The target is a DUF4234 domain-containing protein from Archaea.

Target sequence: MKQTLLEIEQNIESRKETDRIMWFSMWAILSVASFGIAWFPMIYYMIKRRNAHFSRQEKLETLILSKLRKTRSPEKSVPNSSKTKNQGSSRNAKAWTLSTLLIIPAFYVFYFLKSDLQKHEEHEHDFLDEIIALAKDSGIPLNIQSYATTPSFPLDKYLVLSVVTFGLAAAYWLYRIFNDYNNHFKMQWIIEDELLNFLKSIDKESS

Starting nanobody, numbered sequentially rather than by an antibody scheme: QVQLVESGGGLVQPGRSLRLSCAASGYDFERYSMAWYRQAPGKQRELVASIYSSGSTYYADSVKGRFTISRDNGKNTVYLQMNSLKPEDTAVYYCNVLRYDYWGQGTQVTVSS

Predicted structure:
């Protein structure tokens, strides 16, 4: 109904607060200029933006499915959404940031930031295909642009290379994490706008 | 040009099985999710099963446990294995490319005693 659509709009508008674009070059300069102190707020905000974006997306998907169920005939079943994969709950940003004083936990933070994004994108791909299948079942047109997944690279090789190169490969690994999240947010913003327009067109036809 | 050709339909007795095939051409088959829809006379087309490019599958409640969707990327073909067929499964079955509005011509399945 209209209340659910307003909640969806409010969720999408809050992406300005959750989907923080972070530039690697600026944080690298700040880390050097601060003698390494800026490393900690850098890692902290990287984890915080992961947590905030994933939480907002989970709520958005719930709202969209609720909206679609309310507009469908009671006689038609709704295909099950992708079951929530265990992508990890919210990660403790303070604790993991402090853990980066140790080398092994620092590499694990890089690993989980990359891995969590890949799992999140796989879930979203299935979710969007489910929404498209539902739209075709209902006869209402939905036009979503193609979406791209984060490019994969061999994480095991980068771990080994980071040790061999005394951290130079780890700097590239971190650079990729910055850009992978930035690119994901930008693509997601386009998709969210398209979904909102679709949901608005459903309400016009229902009125 | 995208072409989808359904086959494998026919007349069967209740409780029997059929396997539908959808041969696809003219696009990069592996990259796109596929679905089977059906349309009974006088009714709207409805989703039966879908298989996503990730390999995940989803089924309508009316067919869950009886039908199985699968794909063979080497043959560019999507299959729908229909077991324990019921008279209410009688319909024209269509395959579809989910990201695009490409539909096959359909294959008739009739379940009658």
């Amino acid at each position: 109904m209209k209340q659910t659509l307003l909640e969806i709009e409010q969720n999408i508008e809050s992406r300005k607060e959750t989907d923080r674009i972070m530039w690697f070059s600026m944080w690298a300069i700040l880390s050097v200029a601060s003698f390494g102190i800026a490393w900690f707020p850098m890692i902290y905000y990287m984890i915080k933006r992961r947590n905030a974006h994933f939480s907002r997306q989970e709520k958005l998907e719930t709202l969209i499915l609720s909206k679609l169920r309310k507009t469908r005939s009671p006689e038609k079943s709704v295909p099950n959404s992708s079951k929530t994969k265990n992508q990890g709950s919210s990660r403790n940003a303070k604790a993991w940031t402090l853990s980066t004083l140790l080398i092994i936990p620092a590499f694990y933070v890089f690993y989980f930031l990359k891995s969590d994004l890949q799992k999140h994108e796989e879930h979203e791909h299935d979710f969007l295909d489910e929404i498209i299948a539902l739209a075709k079942d209902s006869g209402i047109p939905l036009n979503i642009q193609s979406y791209a997944t984060t490019p994969s690279f061999p994480l095991d090789k980068y771990l080994v290379l980071s040790v061999v190169t005394f951290g130079l490969a780890a700097a590239y690994w971190l650079y990729r994490i910055f850009n992978d999240y930035n690119n994901h947010f930008k693509m997601q913003w386009i998709i969210e706008d398209e979904l909102l327009n679709f949901l608005k067109s459903i309400d016009k036809e229902s009125s | 040009q995208v072409q989808l050709v359904e086959s494998g339909g026919g007349l069967v007795q209740p409780g029997r099985s059929l396997r539908l095939s959808c041969a696809a051409s003219g696009y990069d088959f592996e990259r796109y999710s596929m679905a089977w829809y059906r349309q009974a006379p006088g009714k709207q087309r409805e989703l039966v099963a879908s298989i996503y490019s990730s390999g995940s599958t989803y089924y309508a409640d009316s067919v869950k446990g009886r039908f199985t969707i699968s794909r063979d990327n080497g043959k560019n073909t999507v299959y729908l294995q229909m077991n324990s067929l019921k008279p209410e499964d009688t319909a024209v079955y269509y395959c579809n490319v989910l990201r695009y509005d490409y539909w096959g011509q359909g294959t008739q399945v009739t379940v009658s005693s």

Nothing here is measured in the lab: the structures are predicted, and each edit's effect is judged by computation.

The first variant is R99->S, in the binder's CDR3, where the arginine forms a salt bridge with target D129 and rests against I132. It scores far below the starting design, and no reliable pose emerges. Serine has neither the charge nor the reach of arginine, so it probably gives up both contacts.

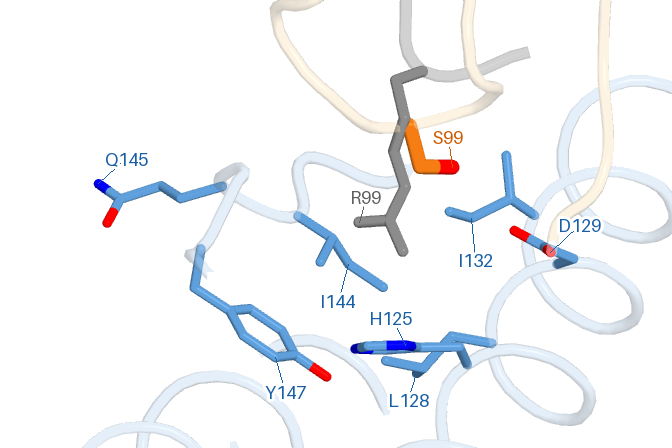
R99->S near target D129 and I132, with the old side chain in gray, the new one in orange and target residues in blue. The close-ups each come from a single predicted structure, whose polar contacts are dashed; the discussion ignores those that don't recur across predictions.

R99->I replaces the same arginine, the partner of target D129 and I132, with a branched hydrophobic residue. The calculation strongly disfavors it and cannot place the binder with confidence. Isoleucine might suit I132 but cannot pair with D129, which suggests that the position needs a long, positive side chain.

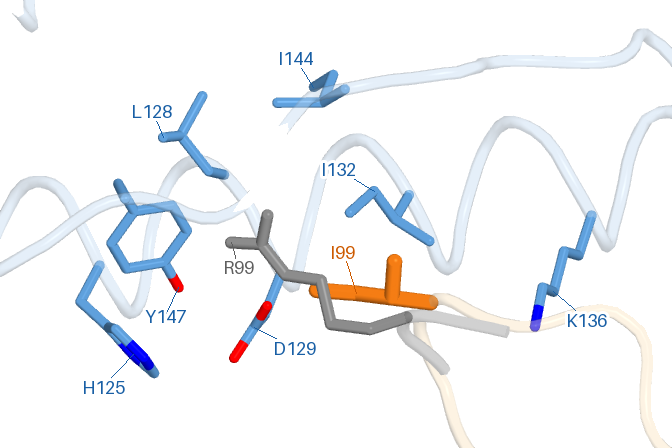
R99->I laid onto the earlier design's pose, near target D129, I132 and K136.

In CDR2, Y52->N removes a ring that lies against target D129 and E130. The variant underperforms the starting design in silico, and its pose is uncertain. Asparagine is polar enough for these acidic neighbors but may be too small to cover them.

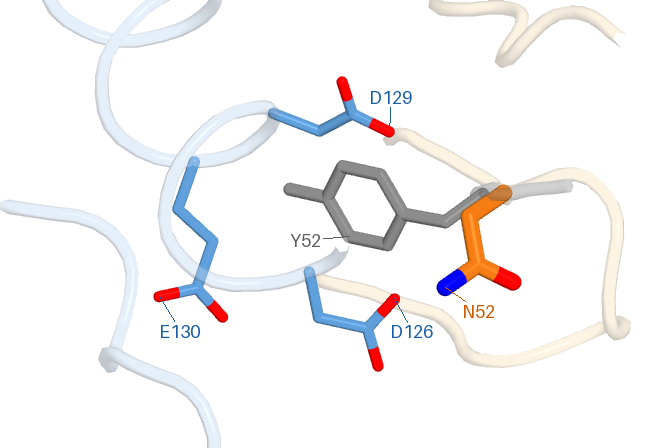
Y52->N laid onto the earlier design's pose, near target D126, D129 and E130.

Y58->F takes the hydroxyl off a CDR2 tyrosine that has no consistent contact with the target. Predicted affinity is much higher, and this becomes the best design so far. The phenylalanine makes no consistent contact either, so the contacts do not explain the gain. F58 is carried forward.

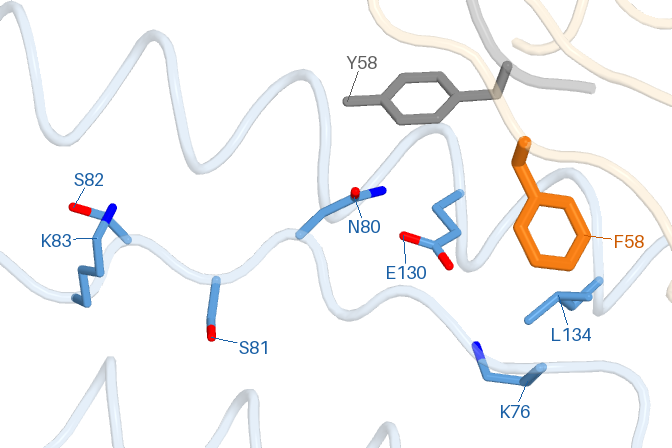
Y58->F near target K76, S81, K83, E130 and L134.

L98->V shortens a CDR3 residue that touches target D129 and A133 and hydrogen-bonds to K136 through its backbone. The variant scores about level with the best design so far, and L98 stays. Valine keeps all these contacts and adds one with target I132. A backbone bond needs no particular side chain, and either aliphatic residue seems adequate for the packing.

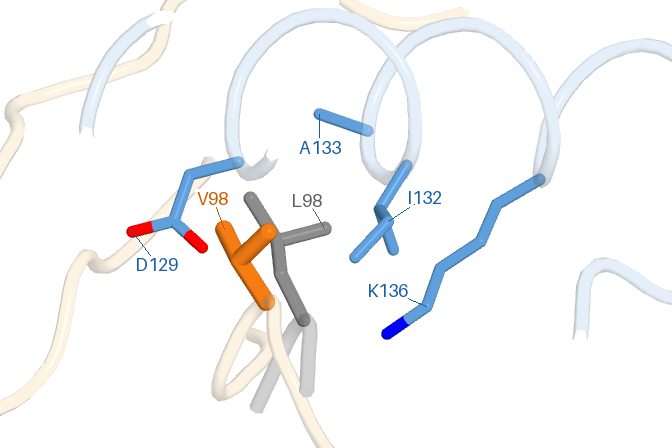
L98->V near target D129, I132, A133 and K136.

Y100->I changes another CDR3 residue whose backbone bonds to target K136. Predicted affinity is lower than for the best design so far. The isoleucine has no lasting target contact, so that bond is gone. A side chain that branches close to the backbone may shift the loop enough to break it.

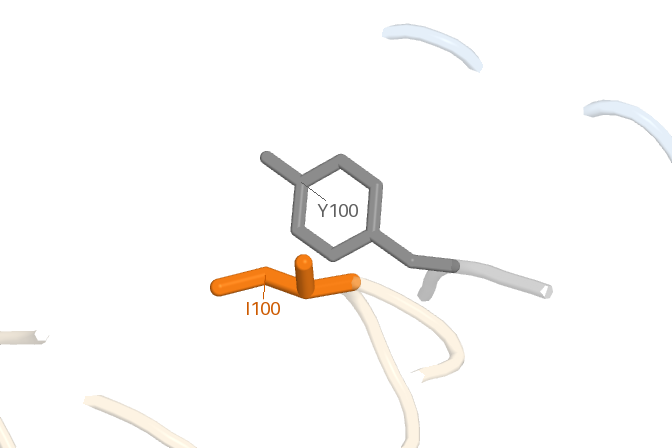
Y100->I, with no target residue close enough to be drawn.

Y52->R puts a positive charge in place of the binder ring that covers target D129 and E130. It underperforms the best design so far by a wide margin, with no dependable pose. Although the charge complements both acids, a flexible arginine apparently cannot stand in for a flat ring.

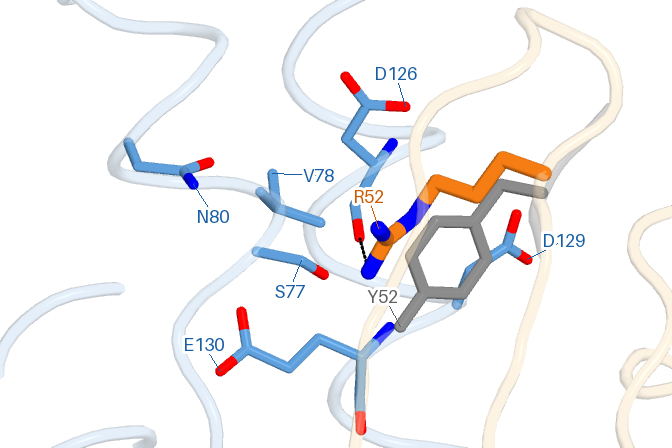
Y52->R near target N80, D126, D129 and E130.

F58->I swaps the binder's phenylalanine, which has no regular target contact, for an aliphatic residue. The variant scores far below the best design so far. I58 touches target P79 and S81, and binder R99 gains a hydrogen bond to target S146, but binder L98 loses its backbone bond to target K136. The edit seems to disturb the fit as far away as CDR3, and the new contacts do not compensate.

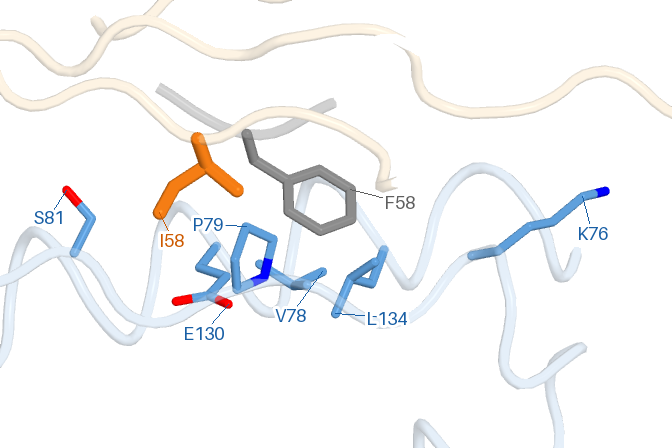
F58->I near target V78, P79, S81 and L134.

S54->V replaces a CDR2 serine that hydrogen-bonds to target D126. Predicted affinity is much lower, and the binder has no well-defined placement. Valine may sit badly here because it holds a branched, nonpolar group next to the carboxylate and offers no polar contact in return.

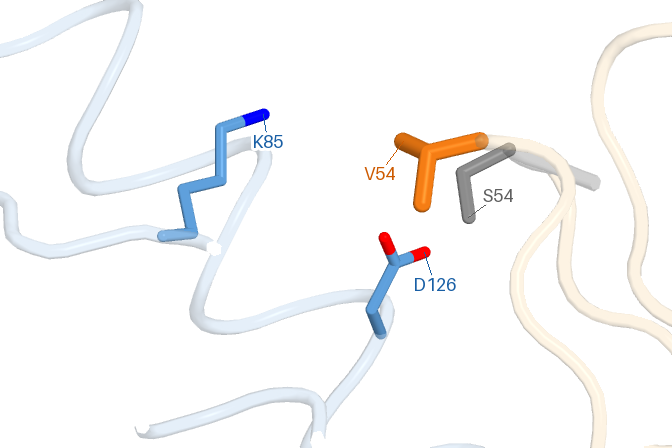
S54->V near target K85 and D126.

At the base of CDR3, N96->R replaces an asparagine that both touches and hydrogen-bonds to target K136. The calculation disfavors it heavily and settles on no trustworthy pose. Arginine probably crowds and repels a lysine that the asparagine's oxygen and the nearby binder backbone are suited to receive.

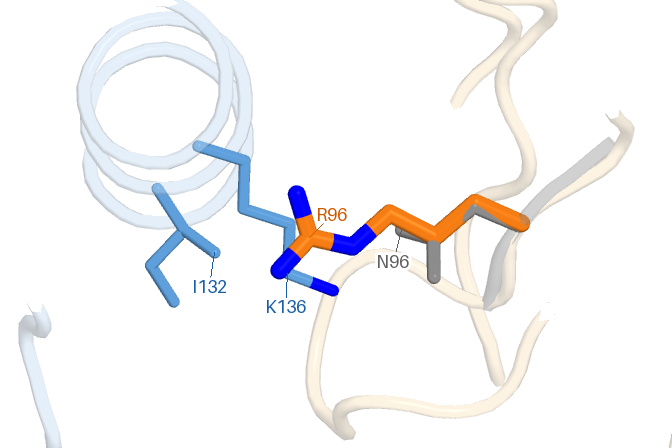
N96->R laid onto the earlier design's pose, near target I132 and K136.

S33->R lengthens a CDR1 residue that sits against target D129 and hydrogen-bonds to it. The variant falls far short of the best design so far in silico. R33 does form a salt bridge with D129, but the binder adopts a different pose. The likely reading is that the original arrangement has no room for so long a side chain.

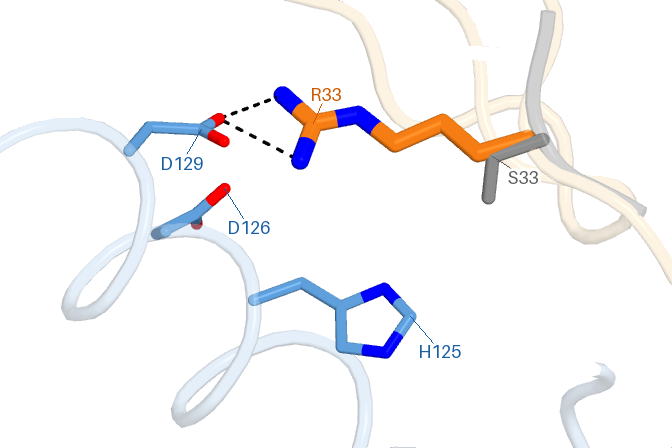
S33->R with the old binder laid onto the new pose, near target H125, D126 and D129.

Y52->F removes only the hydroxyl from the binder ring lying on target D129 and E130. It scores below the best design so far. F52 keeps both contacts and also touches target D126, so lost packing does not explain the drop. The hydroxyl may suit these acidic surroundings, although the tyrosine shows no specific hydrogen bond.

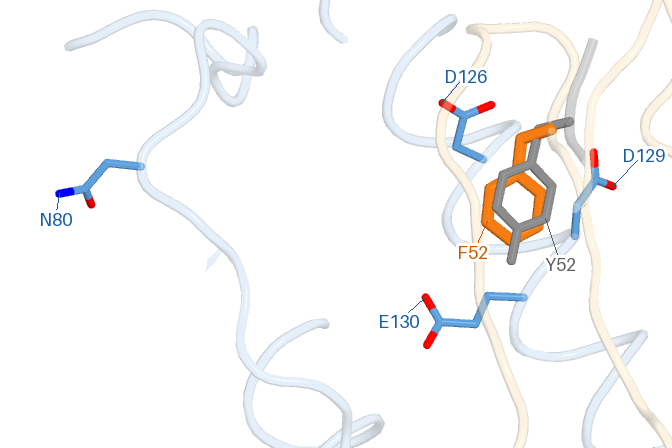
Y52->F near target N80, D126, D129 and E130.

Y52->N returns, now alongside F58, again replacing the binder ring on target D129 and E130. Predicted affinity is far lower than for the best design so far, and the pose is again unresolved. F58 evidently does not make up for the missing ring.

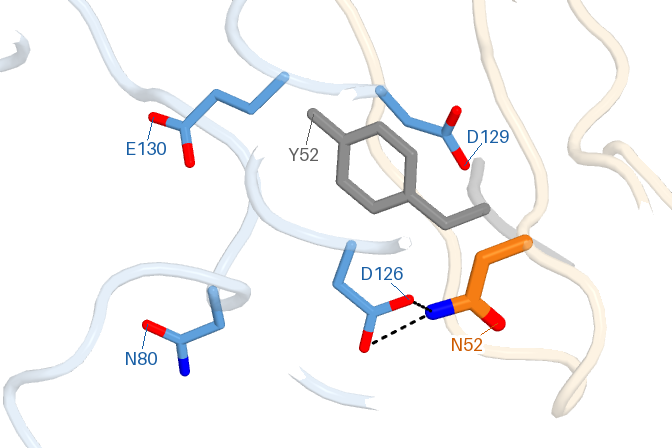
Y52->N near target N80, D126, D129 and E130.

S33->A strips the hydroxyl from the CDR1 serine that bonds to target D129. The variant is strongly disfavored by the calculation, which finds no convincing pose. Alanine should fit the space, so the lost hydrogen bond is the probable cause.

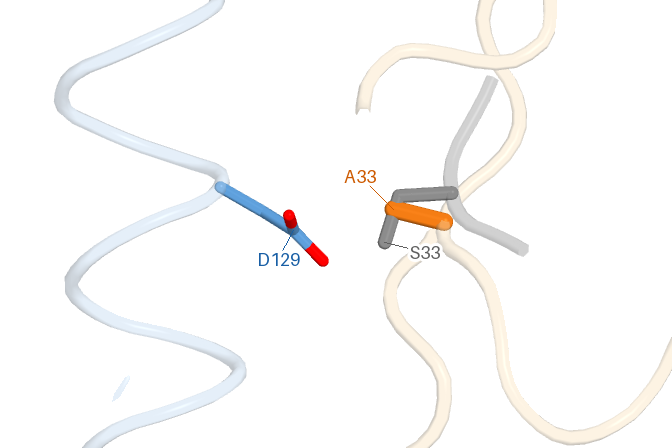
S33->A beside target D129.

S33->Y replaces the same serine, the partner of target D129, with a residue that carries its hydroxyl on a ring. It scores far below the best design so far and cannot be positioned reliably. Together with the arginine and alanine variants, this suggests that the position needs a hydrogen-bond donor that is also small.

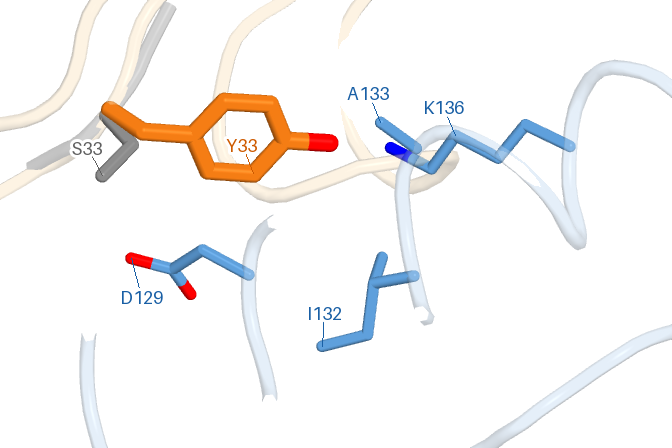
S33->Y laid onto the earlier design's pose, near target D129, I132, A133 and K136.

S54->Y puts a large aromatic residue in place of the CDR2 serine bonded to target D126. It outperforms the best design so far in silico and is carried forward with F58. Y54 lies against target E122, H125, D126 and T149, hydrogen-bonds to T149, and bonds to D126 through its backbone. Relative to the preceding best, binder S53 gains a backbone bond to D126, and binder S56 also bonds to it. Unlike valine, tyrosine appears to reach a wider surface while D126 stays supplied with polar partners.

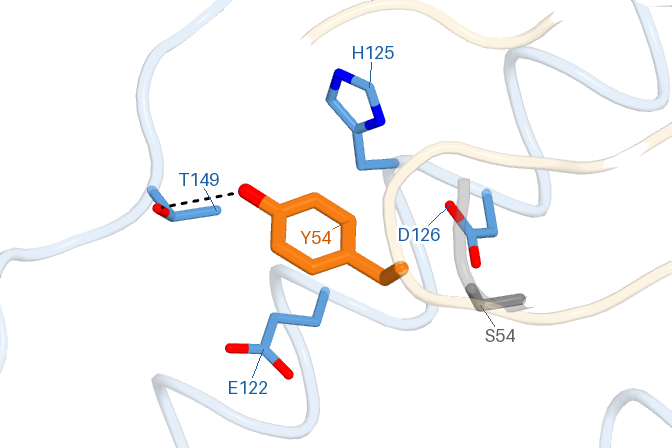
S54->Y near target E122, H125, D126 and T149.

R31->D reverses the charge of a CDR1 residue that has no persistent target contact. Predicted affinity is much lower than for the best design so far, and no credible pose is found. Direct contacts do not account for this, though extra negative charge may be unwelcome facing the target's acidic helix.

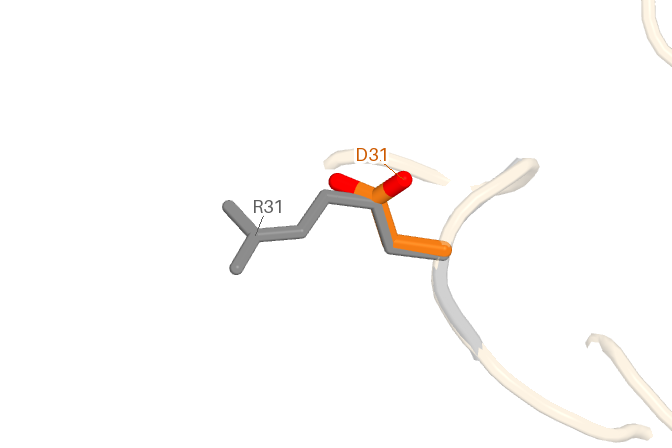
R31->D laid onto the earlier design's pose, with no target residue close enough to be drawn.

The best design overall is the starting nanobody with S54->Y/Y58->F. It scores far above the start, and its predicted interface is moderately confident.

Final sequence: QVQLVESGGGLVQPGRSLRLSCAASGYDFERYSMAWYRQAPGKQRELVASIYSYGSTFYADSVKGRFTISRDNGKNTVYLQMNSLKPEDTAVYYCNVLRYDYWGQGTQVTVSS

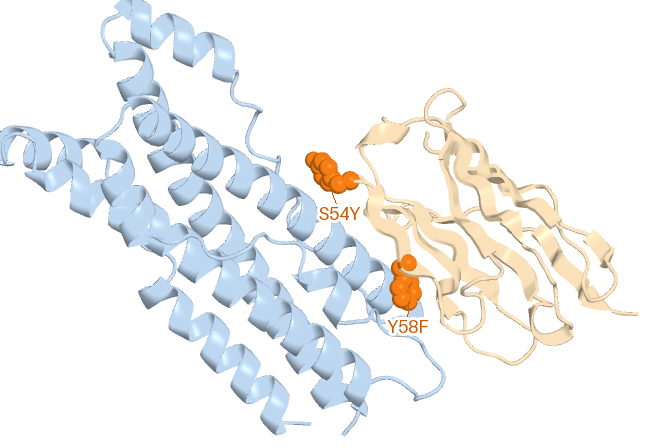
The whole final complex, with the target in pale blue, the binder in pale orange and the side chains that differ from the start as orange spheres.

The predictions favor a binder that follows the target's helix from E122 to D137, with D126, D129 and K136 as the main anchors. Target D129 is best served by a small hydroxyl at binder position 33 and an arginine at 99, which also covers target I132. Binder position 52 favors tyrosine across target D126, D129 and E130, with even phenylalanine falling short. Tyrosine at 54 extends the interface to target E122, H125 and T149, while the CDR2 backbone and binder S56 bond to D126.

Target K136 is held by binder N96 and the backbone of residues 97, 98 and 100. Here the predictions favor keeping N96 and Y100, and accept leucine or valine at 98. Framework residues Y37, R45 and L47, untested by any edit, meet the target around A133, K136 and D137. Binder position 58 favors phenylalanine over tyrosine or isoleucine. Its ring touches target loop residues S77 and P79 in the final design, although the gain appears before those contacts do.

The calculation disfavors bulk or loss of the hydroxyl at binder position 33, serine or isoleucine at 99, isoleucine at 100, valine at 54 and aspartate at 31. It also disfavors new arginines at 33, 52 and 96, so adding positive charge against this acidic surface is not enough: the side chain seems to need the right size and shape as well.